Designing a Minibinder for a DinB-like Domain-Containing Protein from Paenibacillaceae

Target sequence: MNNTNSSAASIQLYQNTFIKIREAVDTLTDEQLQWKPAPGKWSVTEVVTHLVDSNLVNSYRIRQLLSESRPELMPYAHDQWVFHQQTNSTPMEELLLIYEAITRYNALLLSRIDDNAWDKLGWEESHSYTLRHIIEVFVAGHVDIHMAQIERIKSAYREEGIS

Starting binder sequence: MRELIAELREYLEAVGELTEADEPYFEFFYHFMIGSHGLFFPSSQEADDITLEDLVAEYRRFKEASRRSGIAELLAAQ

The two are predicted to dock like this:
């Protein structure tokens, strides 16, 4: 019973990441969404693409931890994935739809597992991380960092006088 | 990133959040941020945009998740 309230809180924290992303971007024009602050820096659309990529990878990791005896957590090439997807002109609504769908699918799974499953381990070489780390840190904490990044891009757009 | 994590250590010490009991959590967080090779922060995009405030919040989440799972004891045994 130790994690009953924290499990529900963790699932709610995860589900709230979609709301945070949507609220950060829902008033922006396509021009603002696609604007890049400098060569080699991401637009808002590219940041959200990265968040979708992260949600997808962590969806796979959730299933690894629940299903495999000593799953190996693999890194992925965040910048290269965004670059090679060429998503800057993708409608934001499509990215949000995909993010929400992955989140709902994972939240259903998380609502079914026993509380002790939140302590299941995935391995990176000699280090291990729990399912709790994946949800609360790899996903939720990561979204908060990127929400701050999006706000800095929005402020930079206004300061450049592009509107 | 190494400079920003050094600032994090100084801040946590100043506010009393980095005692001897906390050191295993801080070392685990250091690996997570620096040594994990792309599990979380692989790119200059993310590193250039991260502030001390972001890092403090992330450390606190990471430590609490680790504490609830008893992971610091597991790391000490490894």
């Amino acid at each position: 019973m130790n994690n009953t309230n924290s499990s529900a809180a963790s699932i709610q924290l995860y589900q709230n990441t979609f709301i945070k992303i949507r609220e950060a971007v829902d008033t922006l024009t396509d021009e603002q969404l696609q604007w890049k602050p400098a060569p080699g820096k991401w637009s808002v659309t590219e940041v959200v693409t990265h968040l979708v990529d992260s949600n997808l990878v962590n969806s796979y990791r959730i299933r690894q931890l629940l299903s495999e005896s000593r799953p190996e957590l693999m890194p992925y090439a965040h910048d290269q994935w965004v670059f090679h997807q060429q998503t800057n002109s993708t409608p934001m609504e499509e990215l949000l739809l995909i993010y929400e769908a992955i989140t709902r699918y994972n939240a259903l799974l998380l609502s079914r597992i026993d509380d002790n499953a939140w302590d299941k381990l995935g391995w990176e070489e000699s280090h291990s991380y729990t399912l709790r780390h994946i949800i609360e840190v790899f996903v939720a904490g990561h979204v908060d960092i990127h929400m701050a990044q999006i706000e800095r891009i929005k402020s930079a757009y206004r300061e450049e006088g592009i509107s | 990133m190494r400079e920003l994590i050094a600032e994090l250590r100084e801040y946590l010490e100043a506010v009393g959040e980095l005692t001897e009991a906390d050191e295993p959590y801080f070392e685990f967080f250091y690996h997570f941020m620096i040594g994990s090779h792309g599990l979380f922060f692989p790119s200059s995009q993310e590193a250039d945009d991260i502030t001390l405030e972001d890092l403090v919040a992330e450390y606190r989440r990471f430590k609490e998740a680790s504490r609830r799972s008893g992971i610091a004891e597991l790391l000490a045994a490894q």

All structures here are computed, and every verdict on binding comes from assessing those models rather than from measurement.

1. Problem: What follows from F40Y in a binder loop and F62W in helix 4? Solution: The pair is expected to hurt, so the starting design remains the parent sequence. Tyr40 keeps phenylalanine's contact with target Phe138 and adds His142, while Trp62 meets the same target residues as Phe62: Tyr129, His133 and Val137. Binder Phe28 loses target His133. The larger rings may fit less comfortably, but the contacts offer no clear explanation.

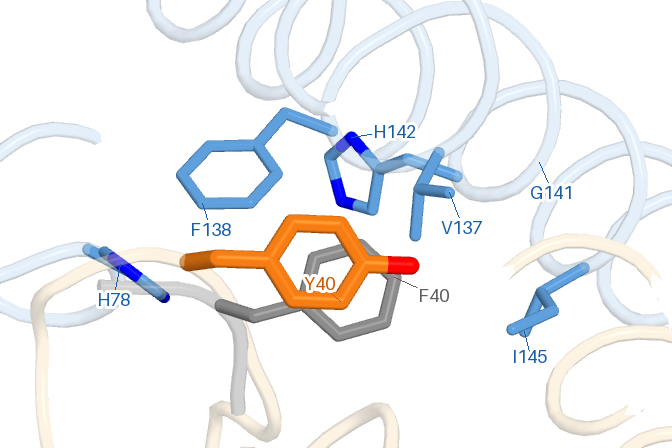
F40Y near target Phe138 and His142, with the old side chain gray, the new one orange and target residues blue. Throughout, dashed lines are the polar contacts of just the one model drawn; only those that persist from model to model count as bonds in the text.

2. Problem: How does the binder fare with H31D in helix 2 and Q45D in helix 3? Solution: This mutant is expected to hurt greatly and is discarded. In the parent sequence, His31 hydrogen-bonds to target Glu124 and His127, and Gln45 to the backbone of target Gly40 and Trp42. The mutant cannot be placed reliably. Aspartate is short and cannot donate hydrogen bonds, so either substitution could remove an anchor.

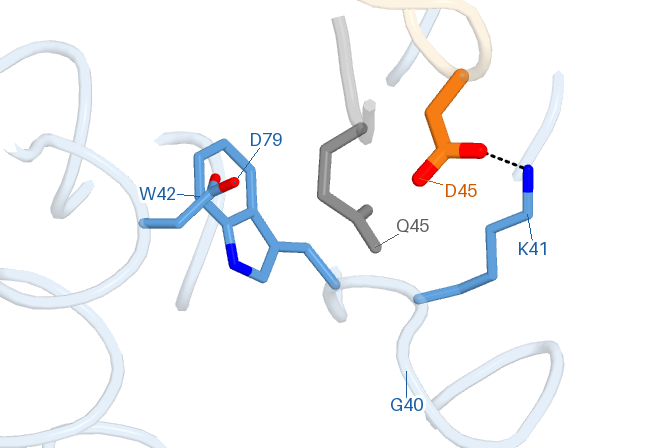
Q45D with target Gly40, Lys41 and Trp42.

3. Problem: What do P42L in the loop and A65V in helix 4 do? Solution: Together they are expected to help, and both enter the parent sequence. Pro42 has no consistent partner, and Leu42 only grazes target His78. Val65 retains alanine's contacts with target Arg132 and His133 and extends to Glu136 and Val137. A small branched side chain plausibly fills spare room there, although neither substitution is tested alone.

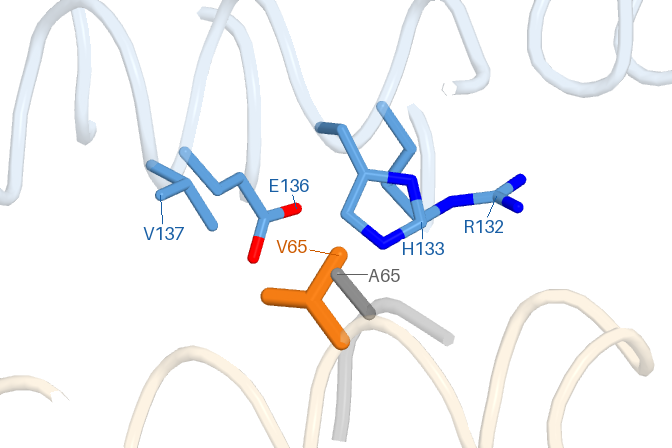
A65V among target Arg132, His133, Glu136 and Val137.

4. Problem: What happens with the loop substitution L39M plus V65I? Solution: The combination is expected to hurt and is dropped. Met39 keeps leucine's backbone hydrogen bond to target His78 and adds contact with Pro75. Ile65, though larger than valine, loses target Val137, and binder Ser69 loses its hydrogen bond to target Thr130. Isoleucine may overfill the site, but methionine could also be responsible.

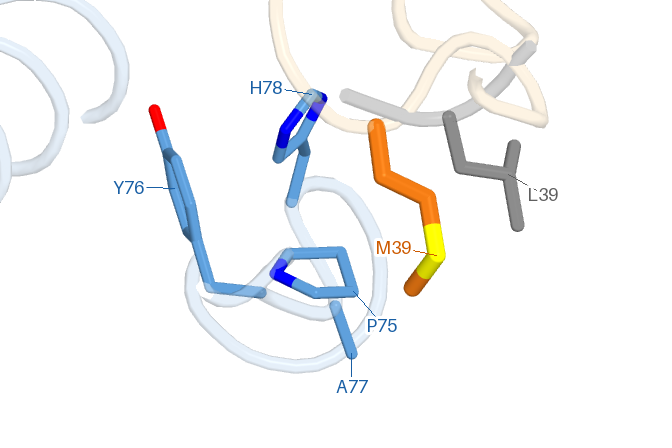
L39M beside target Pro75, Tyr76, Ala77 and His78.

5. Problem: How do E58L in helix 4 and L74R in helix 5 compare with the parent sequence? Solution: They are expected to help, and both are carried forward. Leu58 lies against target Gly141 and Ile145 as glutamate does, without placing a negative charge near target Asp144. Arg74 reaches target Leu121 and hydrogen-bonds to Ser128, whereas Leu74 has no lasting contact. Relieved repulsion, longer reach or both could account for the gain.

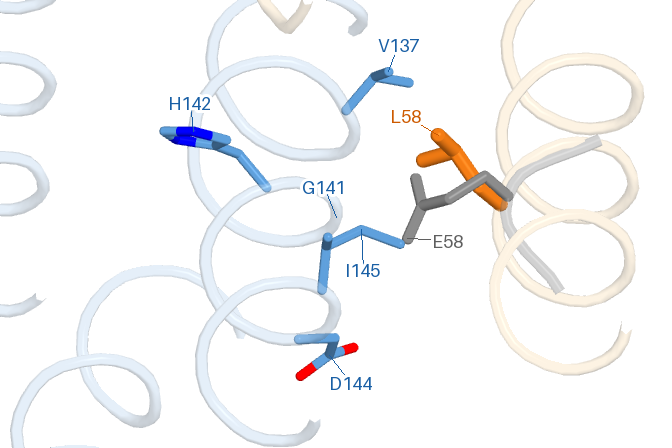
E58L near target Gly141, Asp144 and Ile145.

6. Problem: What is the effect of Y25V in helix 2 and H37K in the loop? Solution: Little difference is expected, and the parent sequence stands. Neither tyrosine nor valine at position 25 engages the target consistently, and both histidine and lysine at 37 merely brush target Pro75. Such peripheral positions seem tolerant, even though binder Phe62 loses target Val137.

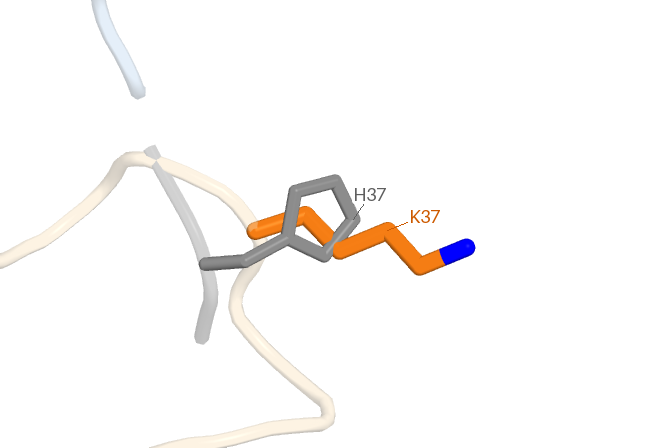
H37K, with no target residue near enough to be drawn.

7. Problem: What comes of F28L in helix 2 together with F41R in the loop? Solution: These substitutions are expected to hurt and are not adopted. Phe28 rests against target His127 and Tyr129, whereas Leu28 only skims His127. Arg41 makes a backbone hydrogen bond to target His78 but gives up phenylalanine's contact with His142. Poorer packing at either position could explain the decline.

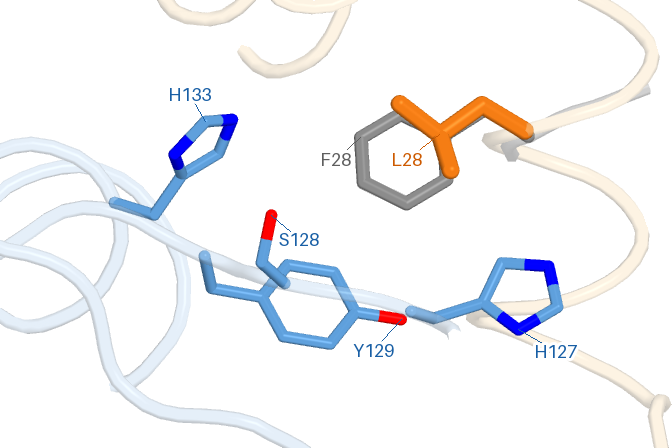
F28L, from the mutant with F41R, near target His127 and Tyr129.

8. Problem: What if F28L is paired with the loop substitution F40P? Solution: This pairing is expected to help, and it becomes the parent sequence. Here Leu28 preserves the contacts with target His127 and Tyr129, so its fit depends on context. Pro40 gives up target Phe138 and only grazes His78. Elsewhere, binder Phe32 and Ser36 gain backbone hydrogen bonds to target Tyr129 and Glu124, respectively, while binder His31 loses its bond to Glu124. Proline restricts the backbone and may settle the loop into a better shape, though its contribution is not isolated.

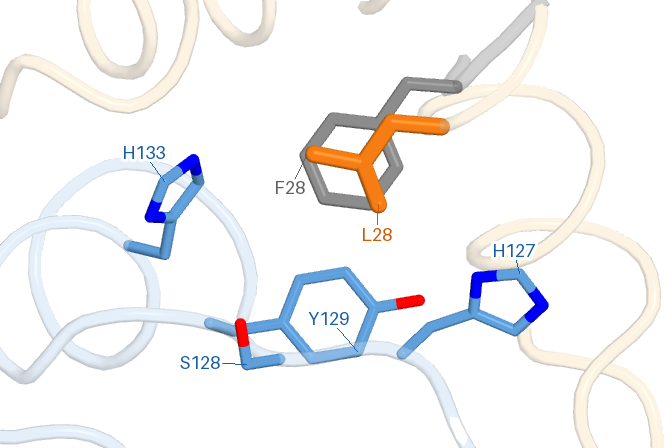
F28L, from the mutant with F40P, near target His127 and Tyr129.

9. Problem: How do the loop substitutions G35R and L42S fare? Solution: They are expected to hurt badly, and the parent sequence is retained. Position 35 stays in faint contact with target Glu124, while Ser42 brushes target His78 but loses leucine's slight contact with His142. The backbone bonds from binder Phe32 and Ser36 disappear, as does binder Leu28's contact with target Tyr129. Glycine may permit a turn that arginine resists, although the loss of leucine could also matter.

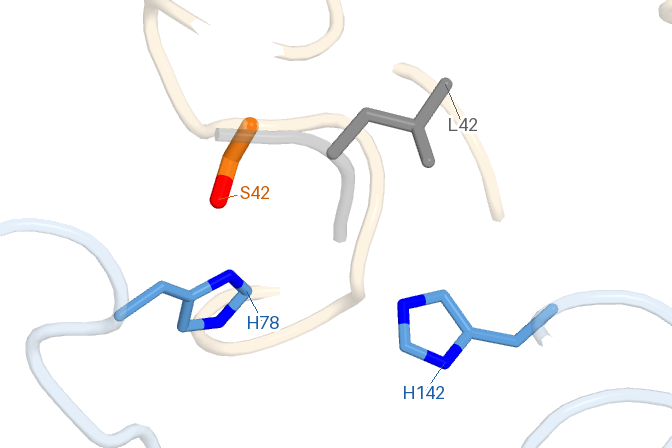
L42S near target His78 and His142.

10. Problem: What do L42F in the loop and R74T in helix 5 bring? Solution: The mutant is expected to hurt and is set aside. Phe42 also loses the light contact with target His142, and Thr74 no longer reaches target Leu121. Binder Ser36, His37 and Leu39 lose contact with target Glu124, Met74 and Tyr76, respectively. This suggests a shifted loop, without showing which substitution moves it.

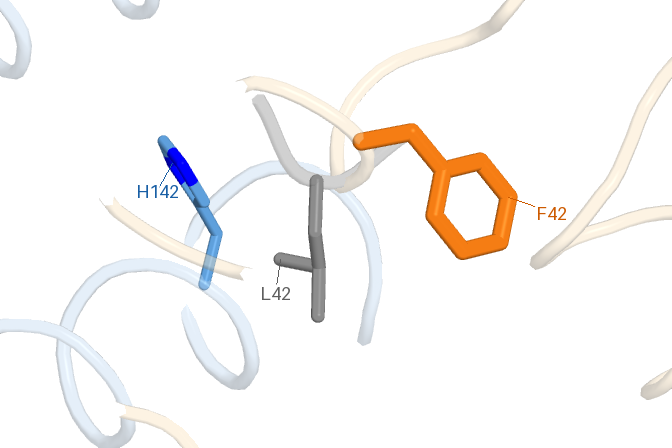
L42F beside target His142.

11. Problem: What is the result of S44N in helix 3 and F62N in helix 4? Solution: Together these are expected to hurt, so neither is kept. Asn44 loses serine's hydrogen bond to target Asp79. Asn62 still meets target Val137 but loses Tyr129 and His133. A small polar amide is probably a poor replacement for a ring on this partly aromatic surface.

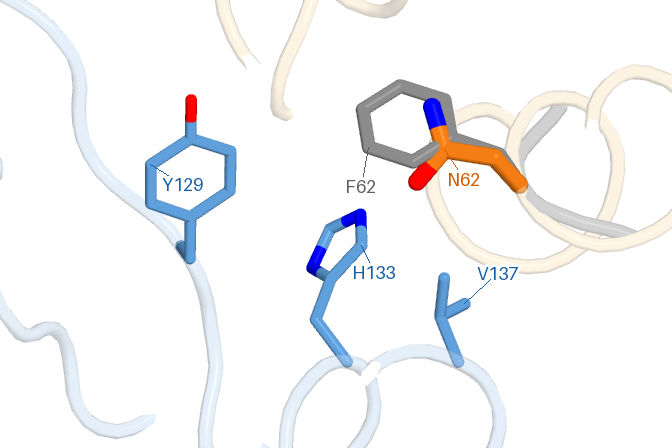
F62N with target Tyr129, His133 and Val137.

12. Problem: How does the binder respond to Q45E in helix 3 and R74Q in helix 5? Solution: The pair is expected to be roughly neutral, leaving the parent sequence unchanged. Glu45 stays against target Lys41 and Trp42, trading glutamine's hydrogen bonds to the target backbone for a salt bridge with Lys41. Gln74 loses target Leu121 and only brushes Ser128. Gains and losses may cancel, and negative charge at 45 appears tolerable on a side chain of this length.

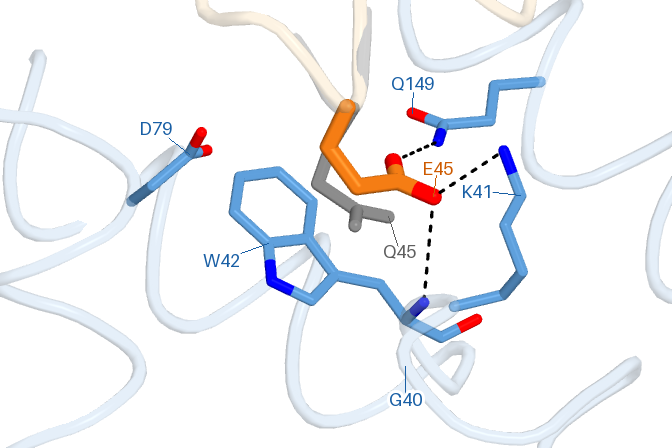
Q45E near target Gly40, Lys41 and Trp42.

13. Problem: What happens when the loop takes P40M and L42M? Solution: The substitutions are expected to hurt and are left out. Met40 reaches target Phe138 and His142, far more contact than proline makes, while Met42 only grazes target His78. However, binder Ser36 loses its backbone bond to target Glu124 and its contact with Glu125, and binder His37 loses target Met74. Loop shape may matter more than added contact at position 40.

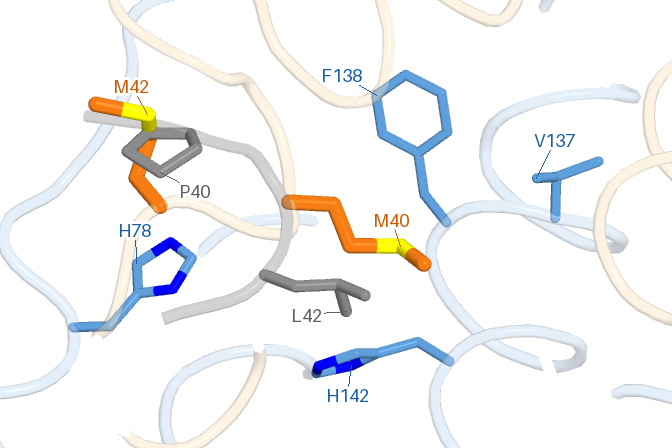
P40M and L42M near target His78, Phe138 and His142, with the old binder laid onto the new pose.

14. Problem: What follows from L28S in helix 2 and E46H in helix 3? Solution: This combination is expected to hurt, and the parent sequence stays. Ser28 retains only a trace of leucine's contact with target Tyr129 and loses His127. Glu46 hydrogen-bonds to target His50, His142 and His146, whereas His46 merely skims target Gln149. A carboxylate probably suits this histidine cluster better than another imidazole, though both substitutions remove contacts.

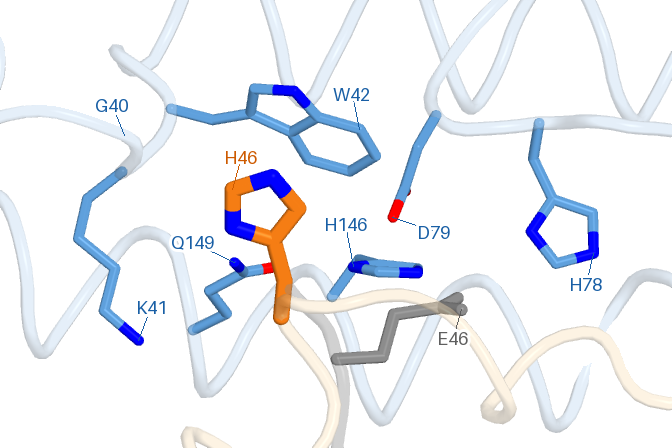
E46H near target His78, His146 and Gln149.

15. Problem: How do R61E and R68H, both in helix 4, turn out? Solution: They are expected to hurt severely and are rejected. Arg61 forms a salt bridge with target Asp144 and a hydrogen bond to the backbone of Glu136, while Arg68 pairs with that glutamate's side chain. Glu61 and His68 lose these links and make only glancing contacts. Removing positive charge and adding negative charge beside these acidic residues is the likely cause.

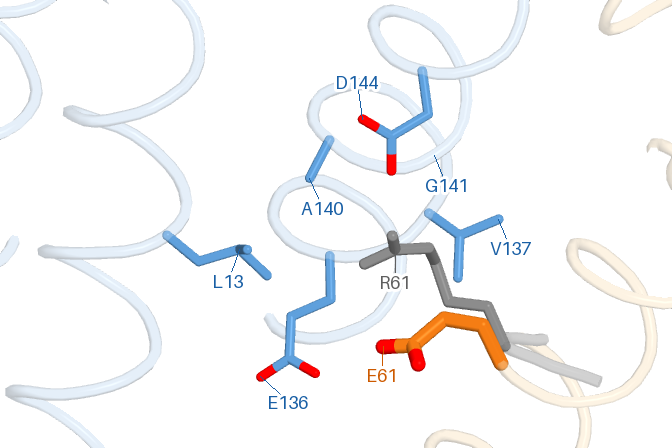
R61E near target Glu136, Val137, Gly141 and Asp144.

The best design is mutant 8, which carries F28L, F40P, P42L, E58L, A65V and L74R. Its modelled interface is confident, and it is predicted to bind far better than the starting design.

Final binder sequence: MRELIAELREYLEAVGELTEADEPYFELFYHFMIGSHGLPFLSSQEADDITLEDLVALYRRFKEVSRRSGIAERLAAQ

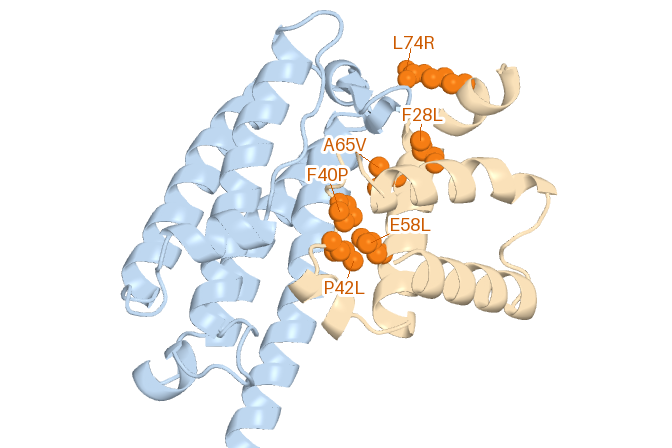
The final complex, with the target pale blue, the binder pale orange and side chains that differ from the start as orange spheres.

For this target, the predictions favor hydrophobic binder side chains of well-matched size: Leu28, Phe32 and Phe62 around target Tyr129, Val65 by target Val137, Phe41 by target His142, and Leu58 over target Gly141. They favor polar anchors around these: binder His31 at target His127, Ser44 at target Asp79, Gln45 or Glu45 at target Lys41, Glu46 in the target's histidine cluster, and Arg61 and Arg68 facing target Asp144 and Glu136. In the binder loop they favor Gly35, Pro40 and Leu42, apparently for shape more than direct contact.

Because the substitutions come in pairs, individual preferences remain inferences. The predictions argue against extra bulk at binder positions 62 and 65, small polar residues at 28 and 62, aspartate at 31 together with 45, negative charge near target Asp144, and loop changes that break binder Ser36's backbone bond to target Glu124.